Side-chain changes in a minibinder against UPF0102 protein COA38_07365

The starting design is a helical minibinder of 63 residues that rests its first two helices against the target, UPF0102 protein COA38_07365 from Bacteroidota.

Target sequence: MYNTNISDEKLSGPSTFSVSSCKPTIMNHIDLGKEGERLAVNLLKTKNHRILHENYRFRRGEIDIISEFENQLIATEVKTRETTVFGPPHCAVSRTKQRQIISVMNSFIEQSQRTEEVRFDVISIVLGKRETKIEHIESAFYPLV

Starting design: MSERLRRRIRQLFYLSKNPDKRFELLLKKEIEENGGSEEFIRELRENFEEGKRYYEEHKKELQ

Structure prediction before any mutation:
């Protein structure tokens, strides 16, 4: 009798609604960063970037997105915040973070033996209740700046 | 030669610990794709040496 899925446990059928999913914060806010990265990937695709990697890691550093566009390799840092009420949008990438990104990108280039020109971008996202603001800053920083 | 290629050559000094090795890879690729006239090869090598000098001066200025 079974699909009675009665089982008191969560069951697959149409039972998803039997979980108290009405709480707005069930997803642990970690979804903010994932949502920002999802939006950034979609934006880059609409600009005809080909996504090569998401969350590419080397040692202690990470690049959020590596893509290619018009014979360039682009490393993109995604910064996501909720609403600007608590402060202005922040697009700057610290010198320490820039060095980490450059080091990771160098590792990618060495492993793939790529010779294309490299660009370092920032995508800044502010998630608001009424609208999402997305700013794409091409060439946000250069190596060894 | 193209401005994009000049930028690629300049980047070698900032994005690699072995710019000479990376330049040889770039040169081989360019020759195979676009031909390797003596003039073209000389221009690339001159640009690489110019980029090396610029990088060494720029690095001393702490940029």
């Amino acid at each position: 009798m079974y699909n009675t899925n009665i089982s008191d446990e969560k069951l697959s059928g149409p039972s998803t609604f039997s979980v108290s999913s009405c709480k707005p914060t069930i997803m642990n806010h970690i979804d903010l960063g994932k949502e920002g990265e999802r939006l950034a990937v979609n934006l880059l695709k609409t600009k005809n970037h080909r996504i090569l990697h998401e969350n590419y890691r080397f040692r202690r550093g990470e690049i959020d997105i590596i893509s290619e566009f018009e014979n360039q390799l682009i490393a993109t840092e995604v910064k996501t915040r909720e609403t600007t009420v608590f402060g202005p949008p922040h697009c700057a990438v610290s010198r320490t973070k820039q060095r980490q990104i450059i080091s990771v990108m160098n590792s990618f280039i060495e492993q793939s033996q790529r010779t294309e020109e490299v660009r370092f971008d920032v995508i800044s996202i502010v998630l608001g209740k009424r609208e999402t603001k997305i700013e794409h800053i091409e060439s946000a920083f250069y190596p060894l700046v | 030669m193209s401005e994009r290629l000049r930028r690629r050559i300049r980047q070698l000094f900032y994005l690699s610990k072995n710019p000479d090795k990376r330049f040889e890879l770039l040169l081989k690729k360019e020759i195979e794709e676009n031909g390797g006239s003596e003039e073209f090869i000389r221009e690339l090598r001159e640009n690489f040496e110019e980029g090396k000098r610029y990088y060494e001066e720029h690095k001393k200025e702490l940029q």

On binder helix 1, R4 hydrogen-bonds to the backbone of target E70, R7 forms a salt bridge with target E117, and R8 lies along the target's T115–E117 loop. Binder Q11 and L15 meet the target strand carrying V118 and F120, while Y14 rests on target P143 and L144. On helix 2, R22 reaches target I109, E110 and R114, and L25 and L26 lean on target T115.

All structures here are computed, and every effect on binding is inferred from those models rather than measured. Each mutant is made from, and compared with, the working design, meaning the best one so far. Changes always refer to binder residues.

1. Q11M/L26K/Q63I is predicted to destabilize the complex, and no reliable binding mode emerges. Binder Q11 had packed on target E117 and V118 and hydrogen-bonded to the V118 backbone, which methionine's side chain cannot do. L26K puts a charge where leucine touched target T115, and Q63 had no stable contact. The first two changes are the likelier causes, but their effects cannot be separated.

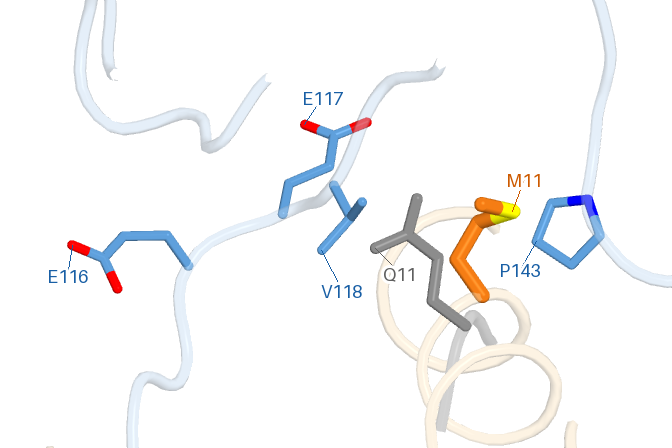
Q11M laid onto the earlier design's pose near target E116, E117, V118 and P143, with the old side chain gray, the new one orange and target residues blue. Here and below, any dashes link polar atoms that lie close in one sampled model; only those that persist from model to model count as bonds in the text.

2. K28R leaves predicted binding about the same. Neither side chain at this helix 2 position engages the target steadily, and the positive charge is retained. The working design keeps K28.

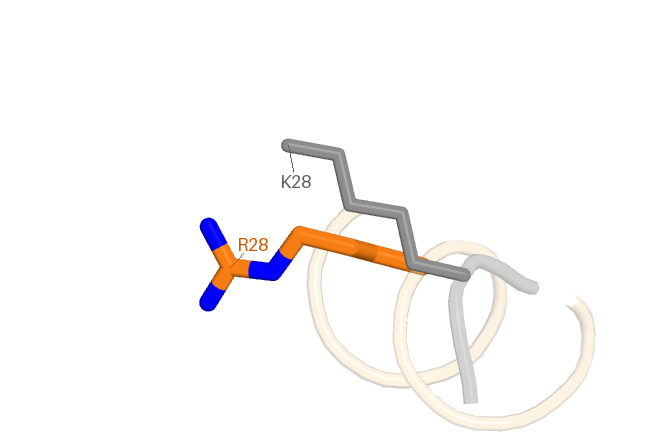
K28R, with no target residue close enough to be drawn.

3. R22K is expected to reduce affinity. The arginine packed on target I109 and E110, formed a salt bridge with E110 and hydrogen-bonded to the R114 backbone. With lysine, the binder's placement becomes uncertain. Positive charge alone appears insufficient here, and arginine's larger, flatter end may be what lysine lacks.

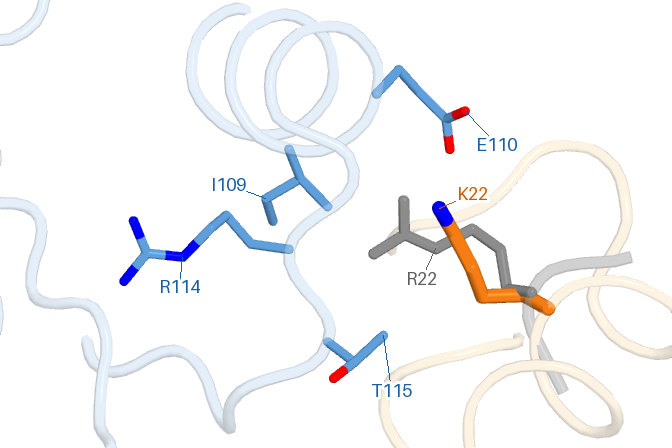
R22K beside target I109, E110, R114 and T115.

4. With Q63Y, predicted affinity is essentially unchanged. This is the binder's last residue, and the aromatic ring finds no lasting partner on the target, just as the glutamine found none. The change is not kept.

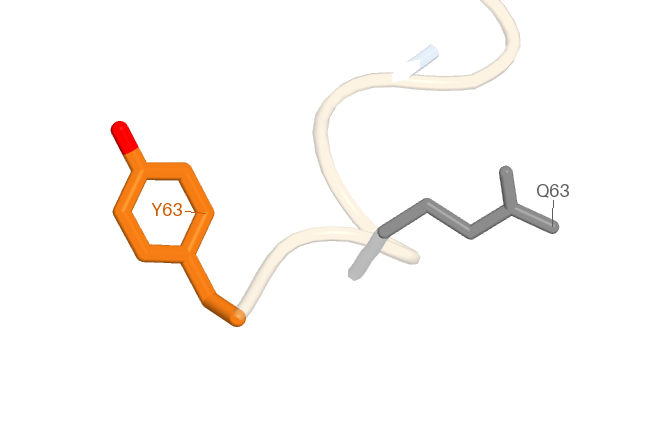
Q63Y, with the old binder laid onto the new pose and no target residue near enough to show.

5. Predicted binding is much weaker for R4I/L15Q/R22W, which cannot be placed with confidence. Binder R4 had hydrogen-bonded to the target E70 backbone, and R22 had paired with target E110. L15Q puts a polar amide where leucine met target V118, F120 and P143. A poor match to that hydrophobic patch is a plausible cause, although no single change can be blamed.

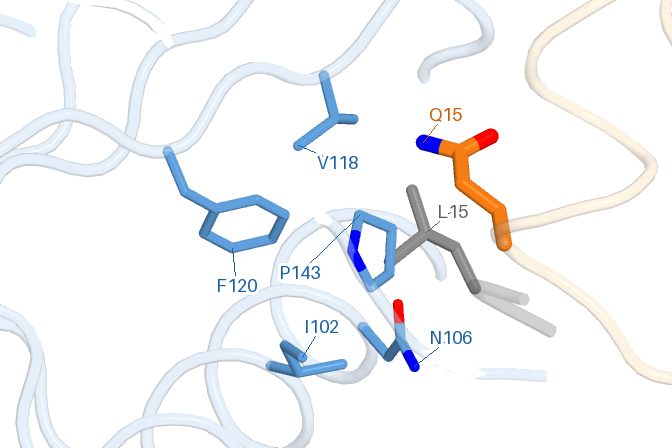
L15Q with target I102, N106, V118, F120 and P143.

6. R7Y/Q11Y/R22L is expected to reduce affinity sharply, and its pose is unresolved. The changes remove the charges that paired with target E117 and E110, and put a bulky ring where glutamine bonded to the target V118 backbone. Disturbing so much of the interface at once may explain the loss, but leaves each change's share unknown.

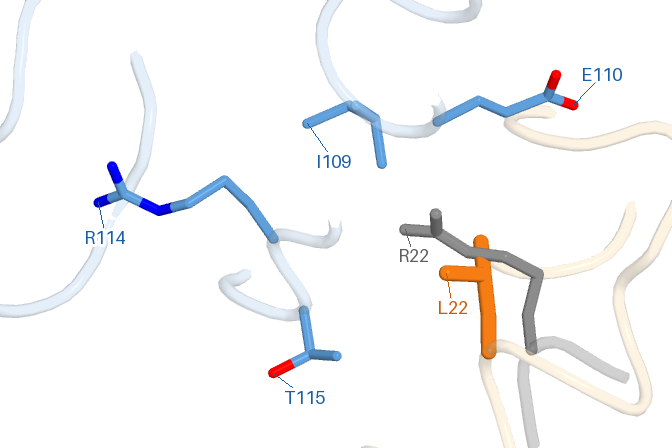
R22L near target I109, E110, R114 and T115.

7. L27E neither stabilizes nor destabilizes the predicted complex appreciably. Although it exchanges a hydrophobic helix 2 residue for an acidic one, neither holds a contact with the target. The working design retains leucine.

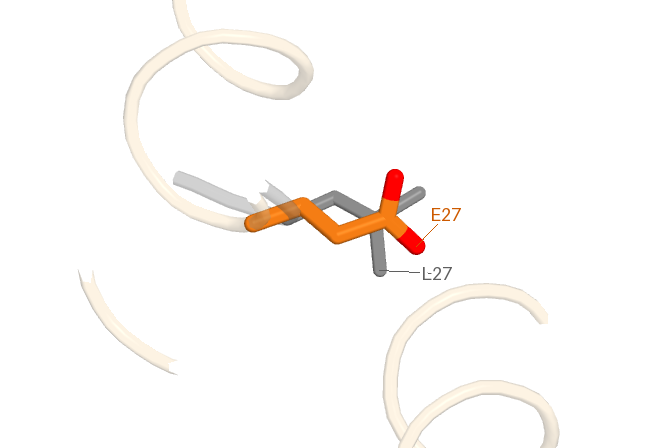
L27E, with no target residue within drawing range.

8. R8T/L15A/L26V is predicted to destabilize the complex severely, leaving no dependable pose. Binder R8 had hydrogen-bonded to the backbone of target T115 and E116 and packed along that loop. L15 had covered the hydrophobic patch around target F120, and L26 had touched target T115. Every replacement is shorter, so lost reach is a reasonable explanation for the set as a whole.

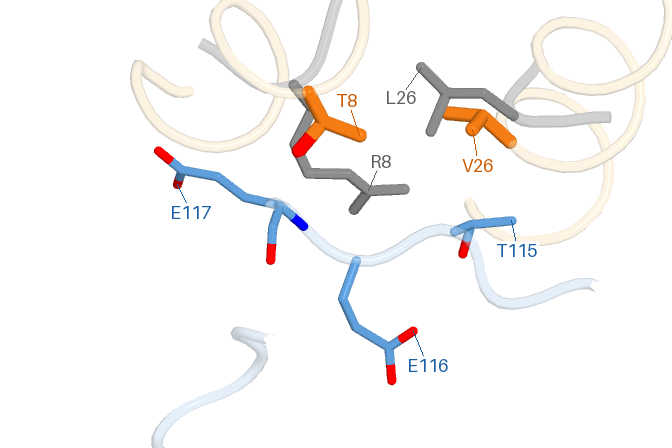
R8T and L26V alongside target T115, E116 and E117.

9. For Y14M, predicted binding is comparable to that of the working design. Methionine packs on target P143 and L144 as tyrosine did, suggesting that a long, flexible nonpolar side chain can stand in for the ring. Binder R4 also loses its hydrogen bond to the target E70 backbone, with no evident net cost. Tyrosine stays.

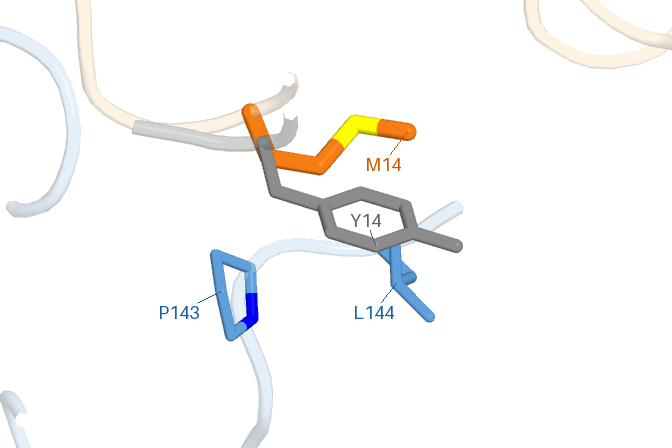
Y14M against target P143 and L144.

10. Q11L/K17L/E57K gives much weaker predicted binding, with no trustworthy placement. Binder K17, in a loop, and E57, on helix 3, had no persistent target contacts, so suspicion falls on Q11L, whose side chain cannot hydrogen-bond to the target V118 backbone. Methionine and tyrosine at this position also appear in mutants predicted to bind more weakly, but always alongside other changes.

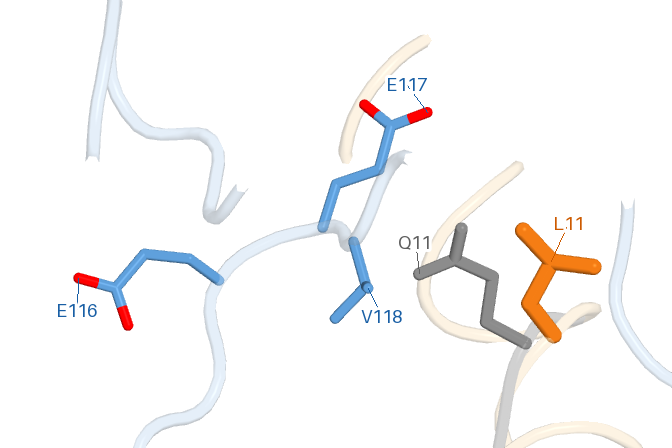
Q11L laid onto the earlier design's pose, with target E116, E117 and V118.

11. Q63K is expected to have little effect on affinity and is not adopted. The binder's terminal residue again makes no stable contact. Elsewhere, the salt bridge between binder R22 and target E110 disappears, hinting that this charge pair contributes little.

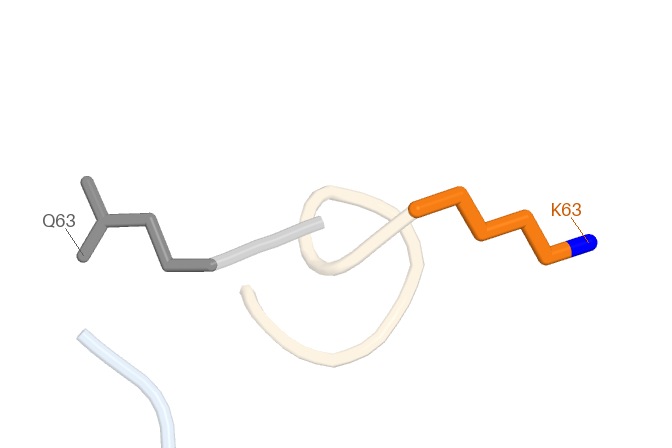
Q63K, with the old binder laid onto the new pose and no target residue close enough to appear.

12. L12I/R22W/L27V is predicted to stabilize the complex greatly and becomes the working design. Positions 12 and 27 have no steady target contact before or after. W22 gives up arginine's contacts with target I109, E110 and R114 and packs on target T115 instead. A broad, rigid ring may suit this loop, but the contacts hardly explain so large a gain, and the other changes could help by adjusting the binder's own packing. R22W was also in mutant 5, which suggests that R4I, L15Q or both caused the loss there.

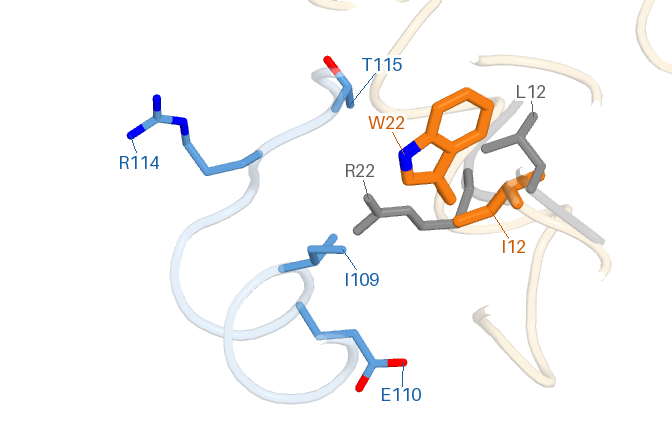
R22W and L12I, with target I109, E110, R114 and T115.

13. W22S is expected to reduce affinity relative to the new working design. The small serine loses the packing on target T115 and gains nothing steady in its place. This single change supports a contribution from the tryptophan, probably through its large surface, without showing that it accounts for the whole preceding gain. W22 is retained.

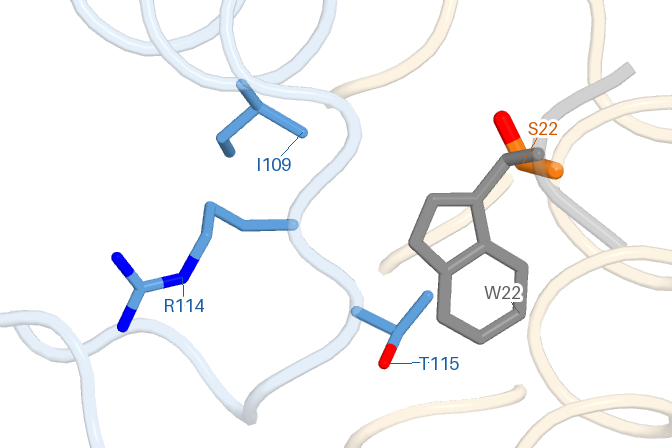
W22S near target I109, R114 and T115.

14. I41V makes no clear difference to predicted binding. It trims a methyl group from a helix 3 residue that has no regular contact with the target in either form, and it is not carried forward.

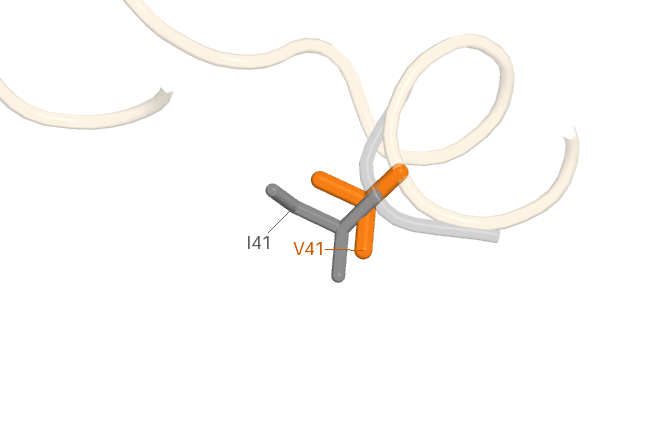
I41V, with no target residue near enough to be drawn.

15. Predicted binding is stronger with L15I, which joins the working design. Isoleucine keeps leucine's packing on target V118, F120 and P143 and extends it to I102 and N106 on a target helix. The two side chains are the same size, so branching nearer the backbone probably fits this mostly hydrophobic patch better. In addition, binder R8 trades its packing on target T115 for a hydrogen bond to that residue, and binder K17 gains a backbone hydrogen bond with target N106.

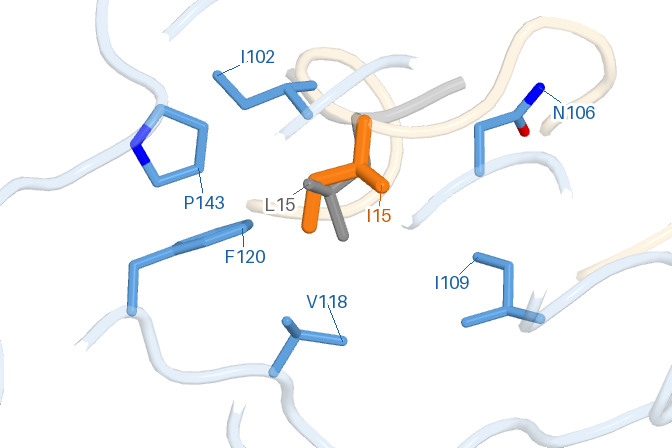
L15I among target I102, N106, I109, V118, F120 and P143.

16. Y14L is predicted to destabilize the complex, so tyrosine remains. In the working design, Y14 packs on target P143, L144 and V145, and leucine touches the same residues, so the contacts do not explain the loss. Leucine may cover this loop less fully than tyrosine or the longer methionine, although methionine was tried in an earlier design.

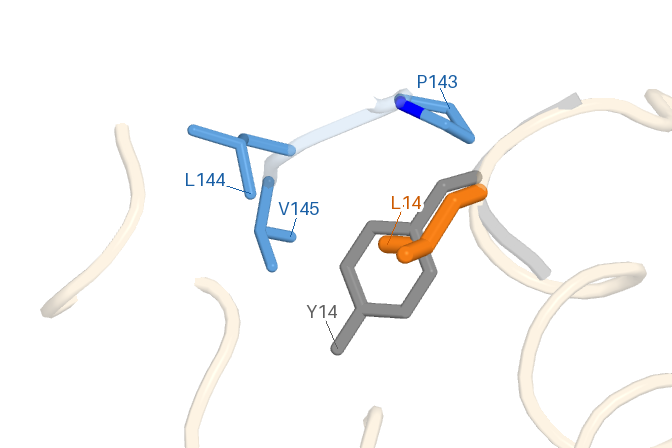
Y14L against target P143, L144 and V145.

The best design overall is mutant 15, which carries L12I/L15I/R22W/L27V. Its interface is modelled with confidence, and its predicted binding is much stronger than that of the starting design.

Final design: MSERLRRRIRQIFYISKNPDKWFELLVKKEIEENGGSEEFIRELRENFEEGKRYYEEHKKELQ

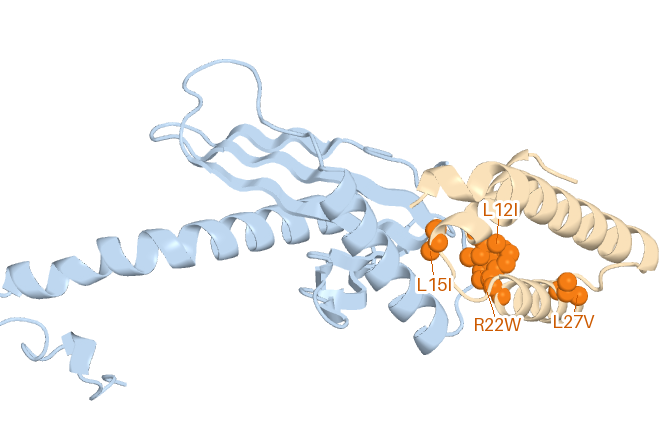
The whole final complex, with the target pale blue, the binder pale orange and the side chains that differ from the start shown as orange spheres.

For this target, the predictions favor hydrophobic packing flanked by polar contacts to exposed backbone. Binder position 15 does best with isoleucine, set against target I102, N106, V118, F120 and P143. Position 14 takes tyrosine over the target's P143–V145 loop, with methionine a possible alternative. Position 22 favors a large aromatic residue, with W22 joining L25 and L26 around target T115, and it does not need a salt bridge to target E110.

The polar contacts worth keeping are binder R7 with target E117, R8 with target T115, and Q11 with the target V118 backbone, although none was changed alone. Binder K29 adds a hydrogen bond to the target Q113 backbone, while K17 bonds with target N106 but sits near the like charge of target R59.

The predictions argue against lysine or serine at position 22 and leucine at 14. Less conclusively, they also discourage small or polar residues at 15, a short side chain at 8, and replacing the glutamine at 11. Single changes at binder positions 27, 28, 41 and 63, which lack steady target contacts, offer no predicted benefit.